Client: The target is a DUF2218 domain-containing protein from Alteromonadaceae.

Target sequence: MSIIEQVASQKQADFIADLQVSGFNPSKMINRLCKHFSHKINAVWNENQGFIEFEMGFCQLDAQGELLVFQCGAKTESELTEITDCMDSHFIRFAKQADESVRPLLMWRVTHTKEGNQND

Starting minibinder: PPSAESSREIIRQNKEFRELIDKILAEFKAEKAARGGSGASSEEDDDELWRRIEAAWEALDAQ

In silico complex, binder last:
């Protein structure tokens, strides 16, 4: 188990946001994003994985062939949105520049890891 | 131990960062069009664009 996987397994989240993109070099993008955040917050990465530790949650990056896979997590949906907005600003702008056909399809898939009971 | 909420600061800086990136992208596209550029970005184009973006990040952090 890599050090990145070990750090990621210690974080818990009630809300998860997933995004998968293609059309660029995933390893280069992992390095660019993690290096940027590492100036101010904890970020660890290698050519295949990245983990960015926010105070309110996390963002994990994973290179899977030509795909870059994002998984963000937080305790609340509001905090998750703050993290995904940050990643959108730093990443989605680049995806739009690199491939216009990808721009309209870049949507985070948000799930609640613990489904609460709902009254009718 | 950390003395401040650095994550919240990064999130608040996003607006300035996004505006700066928009300006850089517009300039880069205009320069490529003036050369008669024909379409898809090359890896060399991406590397140059990224260098400009990194420089802008450093300039904002220095303020």
């Amino acid at each position: 188990m890599s050090i990145i996987e070990q750090v990621a397994s210690q974080k818990q989240a009630d809300f998860i946001a997933d995004l998968q993109v293609s059309g660029f070099n995933p390893s280069k993008m992992i390095n660019r994003l993690c290096k940027h955040f590492s100036h101010k917050i904890n970020a660890v990465w290698n050519e295949n994985q990245g983990f960015i530790e926010f105070e309110m949650g996390f963002c994990q990056l994973d290179a899977q062939g030509e795909l870059l896979v994002f998984q963000c997590g937080a305790k609340t949906e509001s905090e998750l949105t703050e993290i995904t907005d940050c990643m959108d600003s730093h990443f989605i702008r680049f995806a739009k520049q690199a491939d216009e056909s990808v721009r309209p399809l870049l949507m985070w898939r948000v799930t609640h890891t613990k489904e609460g009971n709902q009254n009718d | 131990p950390p003395s401040a909420e650095s994550s919240r600061e990064i999130i608040r800086q996003n607006k300035e960062f996004r505006e700066l990136i928009d300006k850089i992208l517009a300039e880069f596209k205009a320069e490529k069009a003036a050369r008669g550029g024909s379409g898809a970005s090359s890896e060399e184009d991406d590397d140059e664009l990224w260098r400009r973006i990194e420089a802008a990040w450093e300039a904002l952090d220095a303020q």

Consultant: Every structure and outcome here is a computational prediction, with no assay behind it.

Client: What happens if the binder's phenylalanine 17 goes to histidine and leucine 25 to tyrosine?

Consultant: That candidate scores below the starting design, which remains the incumbent. These first-helix residues originally rest against the target's His90 and Gln97, respectively. With both made more polar, the binding mode becomes uncertain, and either change could be responsible.

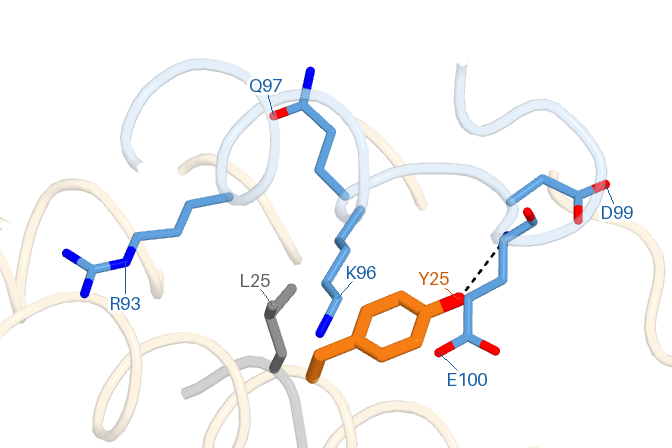
Leucine 25 to tyrosine near target Gln97, with the old side chain gray, the new one orange and target residues blue. These views use one predicted model apiece and draw its polar contacts as dashes; the text goes by what most predictions agree on, which may be fewer bonds.

Client: And glutamate 5 to serine, serine 6 to alanine and aspartate 46 to arginine?

Consultant: Together they are predicted to be beneficial, and all are kept. Ser5 gains a hydrogen bond to target Glu55, Ala6 settles against target Lys40, and Arg46, in the second helix, trades the aspartate's glancing contact with target Arg32 for packing against Asp99. Shedding negative charge near target acids may help, but the whole binder shifts, so the credit cannot be divided.

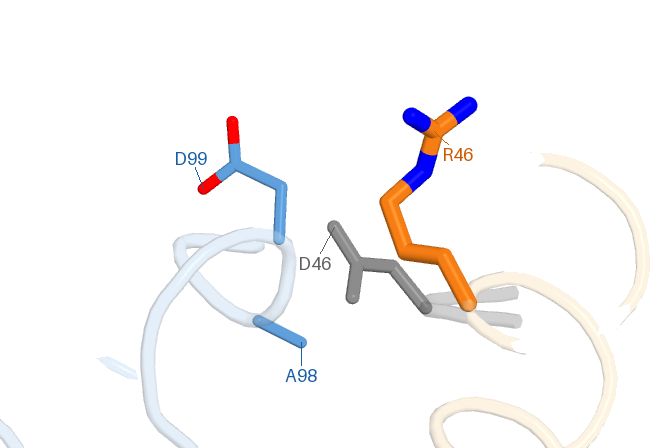
Aspartate 46 to arginine beside target Ala98 and Asp99, with the old binder overlaid on the new pose.

Client: What about asparagine 14 to lysine with leucine 25 to isoleucine?

Consultant: This scores far below the incumbent. Asn14 hydrogen-bonds to the target's Ser89 and Asp85 backbone and lies against Cys86, while Leu25 touches target Val102. The candidate has no reliable placement. A long lysine probably cannot reproduce those short-range bonds, though isoleucine may also contribute.

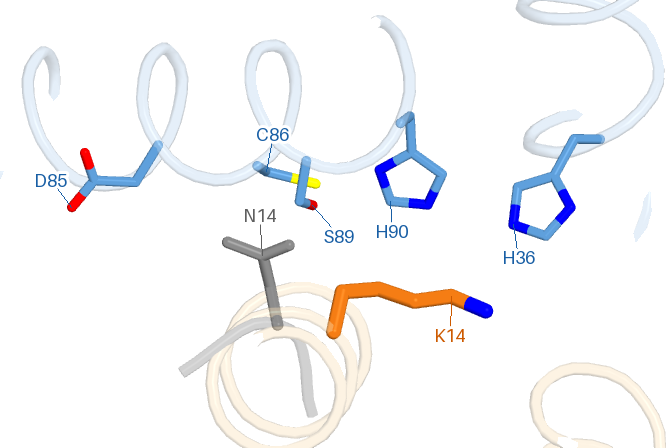
Asparagine 14 to lysine by target Asp85, Cys86 and Ser89.

Client: Isoleucine 21 to leucine and lysine 32 to arginine?

Consultant: The pair is predicted to stabilize the complex and is carried forward. Ile21 only grazes target Val102, and neither Lys32 nor either new residue makes a lasting contact, so the contacts leave this gain unexplained.

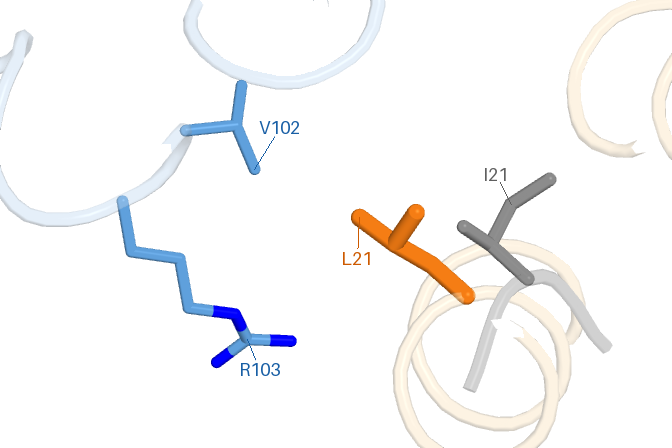
Isoleucine 21 to leucine near target Val102 and Arg103.

Client: How about phenylalanine 17 to arginine, leucine 49 to glutamine and tryptophan 57 to valine?

Consultant: That is expected to be a much weaker binder. Phe17 sits against target Ser89, and Trp57 covers target Ser89, His90 and Arg93; Leu49 has no regular partner. No dependable pose emerges, plausibly because both aromatic rings are removed from the same target helix.

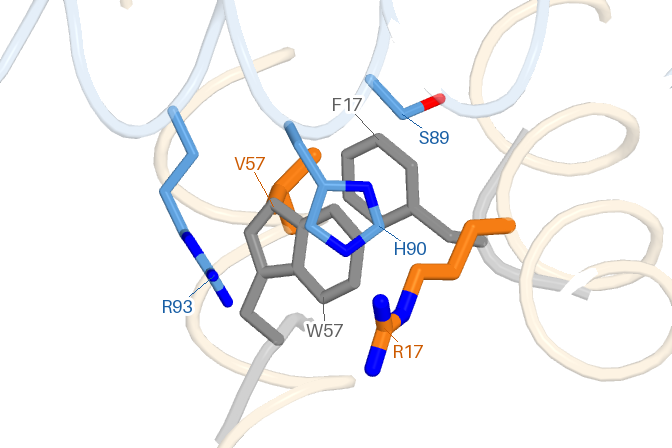
Tryptophan 57 to valine and phenylalanine 17 to arginine around target Ser89, His90 and Arg93.

Client: Tryptophan 50 to glycine, on its own?

Consultant: It scores above the incumbent and replaces it. The tryptophan leans on target Arg93 and Lys96, whereas glycine just brushes Lys96. Elsewhere, binder Phe17 gains target Arg93, and binder Leu21 gains target Ser89 and Ile92, although binder Trp57 loses Ser89 and binder Asp61 its salt bridge to Arg93. Removing the bulky ring may let the first helix seat more closely.

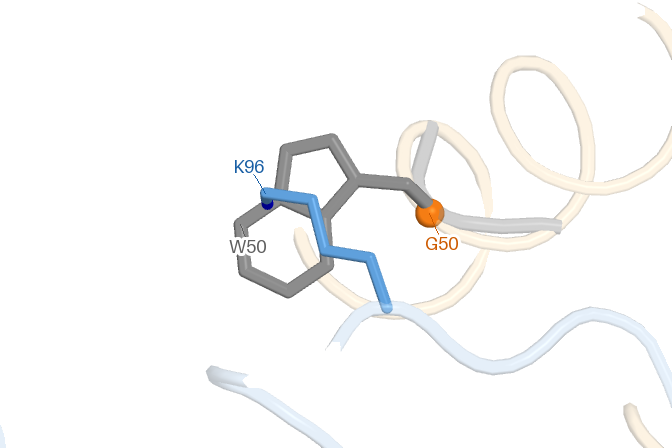
Tryptophan 50 to glycine beside target Lys96, with the old binder overlaid on the new pose.

Client: Arginine 8 to tyrosine?

Consultant: The change is predicted to be strongly deleterious. Arg8, early in the first helix, lies along target Met56 and forms salt bridges with target Glu79 and Glu82. With tyrosine the pose is unresolved, suggesting that this acidic patch needs a positive partner.

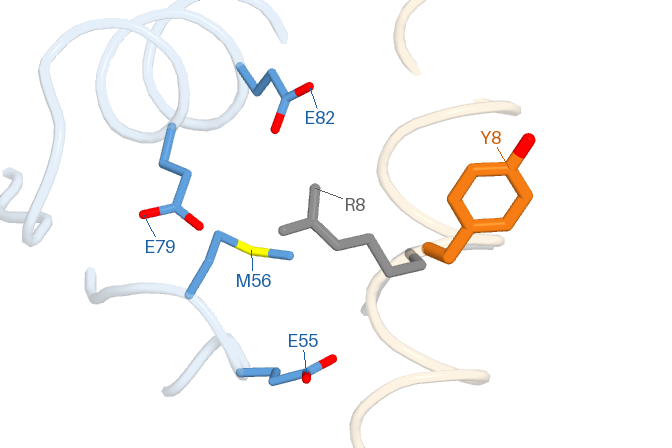
Arginine 8 to tyrosine, overlaid on the earlier pose, near target Met56, Glu79 and Glu82.

Client: Arginine 18 to leucine with alanine 59 to leucine?

Consultant: This candidate scores below the incumbent. Arg18 makes a salt bridge and backbone hydrogen bond with target Asp85 and bonds to Ser89, but sits near the like-charged target Arg103. Leu18 keeps only packing against Asp85, and position 59 has no stable contact either way. The recent gains at binder Phe17 and Leu21 also vanish, which may outweigh contacts added elsewhere.

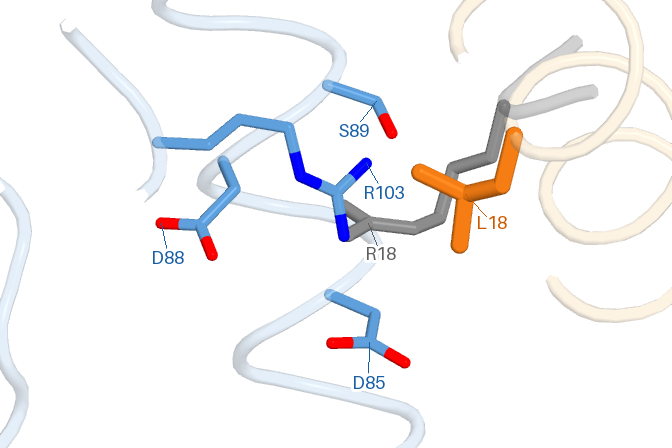
Arginine 18 to leucine among target Asp85, Ser89 and Arg103.

Client: Proline 2 to serine and lysine 29 to tyrosine?

Consultant: They are predicted to destabilize the complex. Position 2 stays uninvolved, but Lys29 has a salt bridge to target Glu100 that uncharged tyrosine cannot make. That is a plausible cause, along with lost packing at binder Phe17 and Leu21.

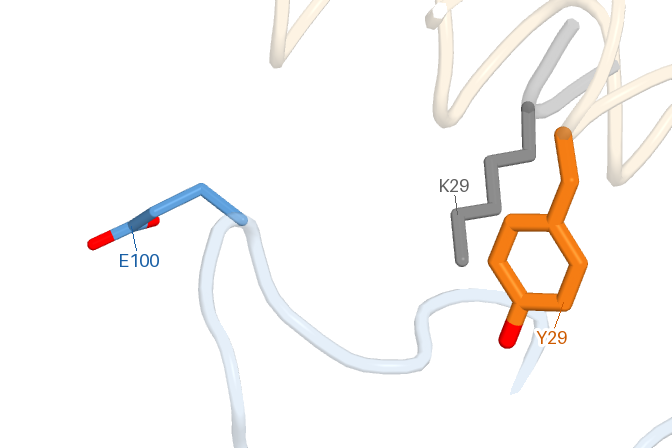
Lysine 29 to tyrosine near target Glu100.

Client: What of serine 5 to tyrosine and leucine 49 to isoleucine?

Consultant: A weaker binder is expected. Position 5 loses its faint contact with target Glu55, and position 49 moves from target Ala98 to Asp99. Binder Arg46 gains a salt bridge to Asp99 but leaves Ala98, and binder Phe17 leaves target Arg93. The lost packing may matter more than the new bridge.

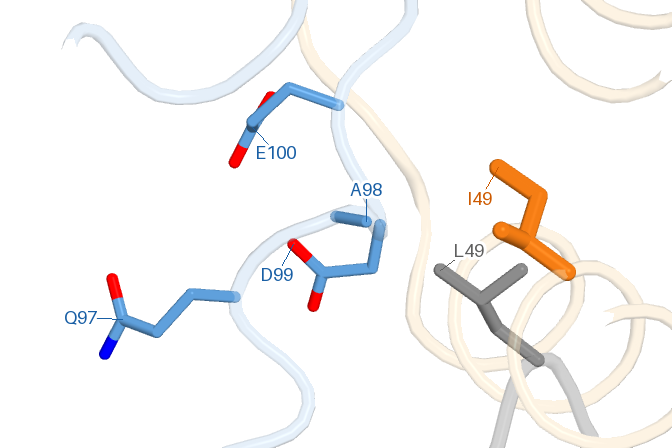
Leucine 49 to isoleucine by target Ala98 and Asp99.

Client: Arginine 18 to leucine again, now with aspartate 61 to isoleucine?

Consultant: This combination is predicted to be beneficial and becomes the incumbent. Leu18 gives up the arginine's polar bonds but lies against both Asp85 and Ser89 of the target, and the like-charge encounter with Arg103 disappears. Binder Phe17 gains target His90, and binder Leu25 gains target Arg103. Position 61 makes no persistent contact before or after. Since Leu18 also appears in a losing candidate, its value seems to depend on the accompanying change.

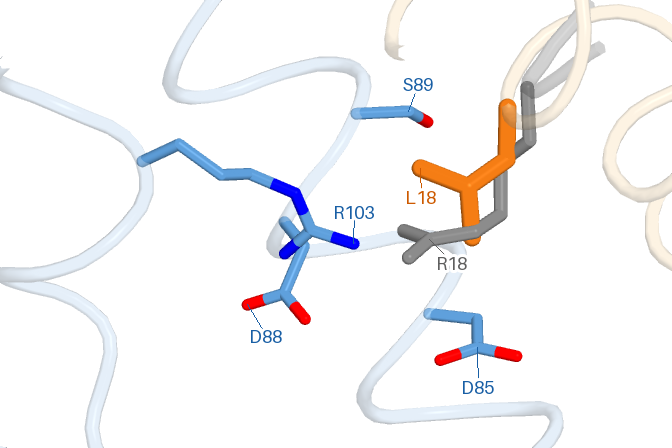
Arginine 18 to leucine beside target Asp85, Ser89 and Arg103.

Client: Arginine 32 to glutamate and arginine 46 to methionine?

Consultant: The result scores below the incumbent. Arg32 by now forms a salt bridge with target Glu100, which glutamate loses. Met46 still touches target Gln97, but lacks the arginine's hydrogen bond to that backbone and its contact with Ala98. Stripping positive charge from beside this acidic loop probably hurts.

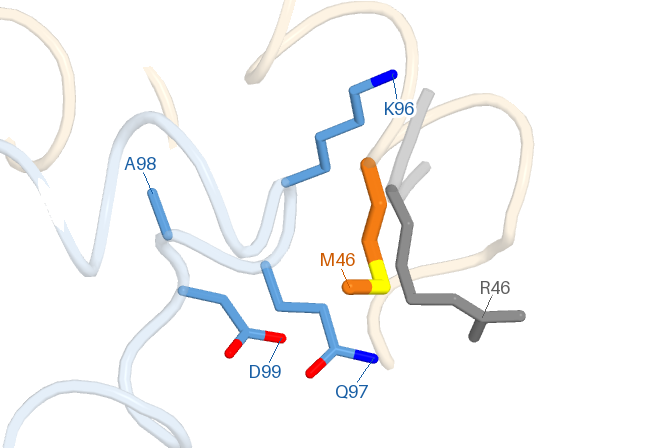
Arginine 46 to methionine near target Gln97 and Ala98.

Client: Glutamate 54 to histidine?

Consultant: That is predicted to destabilize the complex severely. From the second helix, Glu54 forms salt bridges with target Arg93 and Lys96. Histidine offers no negative charge, which likely explains why the candidate finds no convincing pose.

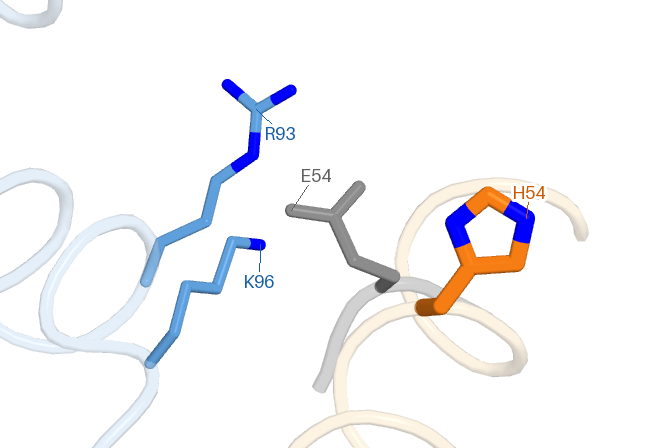
Glutamate 54 to histidine, overlaid on the earlier pose, by target Arg93 and Lys96.

Client: Tryptophan 57 to leucine?

Consultant: It scores far below the incumbent. Trp57 spans target His36, His90 and Arg93, and with leucine the placement is unreliable. As the earlier valine candidate also suggests, a smaller hydrophobic side chain seems unable to replace the broad ring.

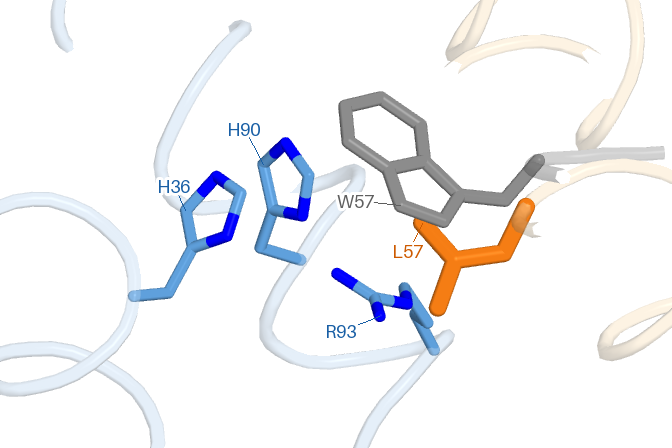
Tryptophan 57 to leucine, overlaid on the earlier pose, by target His36, His90 and Arg93.

Client: Serine 5 to glutamine with arginine 8 to methionine?

Consultant: Expect a far weaker binder. In the incumbent, Ser5 hydrogen-bonds to target Glu55, while Arg8 forms a salt bridge with it and rests on Met56. The candidate's pose is undetermined. Losing the charge at position 8 would fit the tyrosine result, though glutamine may share the blame.

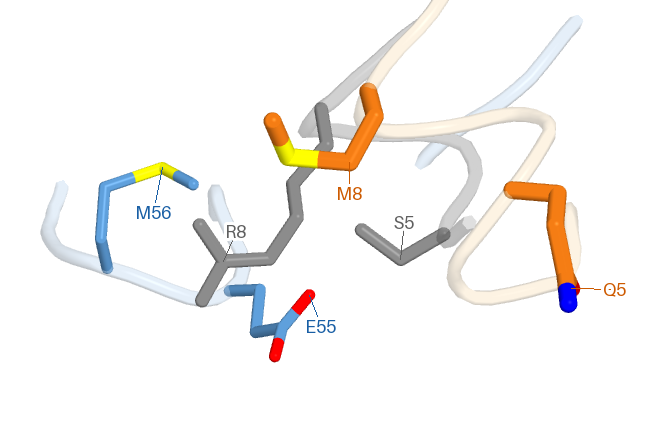
Arginine 8 to methionine and serine 5 to glutamine, overlaid on the earlier pose, near target Glu55 and Met56.

Client: Aspartate 22 to tryptophan and glutamate 54 to tryptophan?

Consultant: These are predicted to be highly deleterious. Asp22 pairs with target Arg103, and Glu54 with target Arg93 and Lys96. Bulky neutral rings cannot form those salt bridges, and no trustworthy pose remains. Only position 54 has separate evidence of its importance.

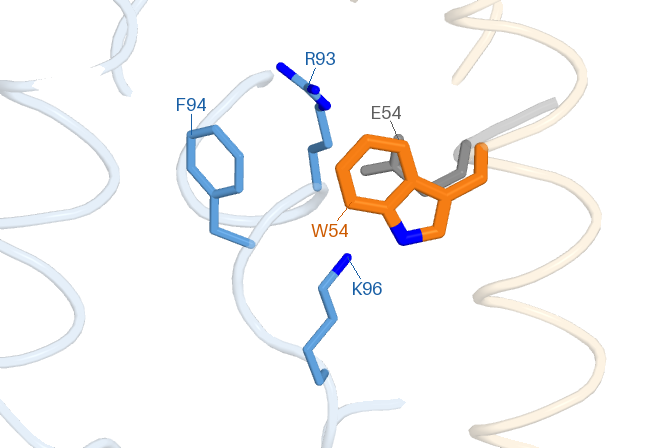
Glutamate 54 to tryptophan, overlaid on the earlier pose, near target Arg93 and Lys96.

Client: Which design is best overall?

Consultant: The incumbent carrying Ser5, Ala6, Leu18, Leu21, Arg32, Arg46, Gly50 and Ile61. It scores far above the start, with a confidently predicted interface.

Its sequence is: PPSASASREIIRQNKEFLELLDKILAEFKAERAARGGSGASSEEDRDELGRRIEAAWEALIAQ

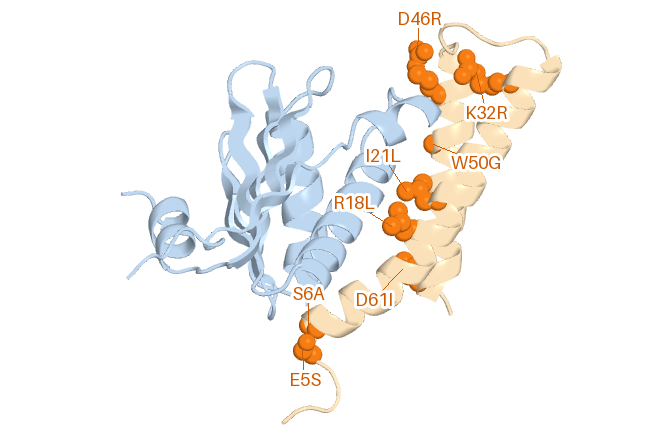
The final complex, with the target pale blue, the binder pale orange and side chains that differ from the start as orange spheres.

Client: So what does this target want from a binder?

Consultant: The predictions favor nonpolar packing along the target helix running through Asp85 to Arg93, flanked by complementary charges. On the binder, single changes best support a broad aromatic at 57, a positive side chain at 8, an acid at 54 and little bulk at 50.

Evidence from combined changes is less direct. It favors a compact hydrogen-bonding residue at 14, phenylalanine at 17, leucines at 21 and 25, and positive residues at 29, 32 and 46 facing the target's stretch from Gln97 to Glu100. Leucine at 18 depends on context. Avoid neutralizing the charges at 8 and 54, shrinking Trp57, or loosening the packing of Phe17 and Leu21.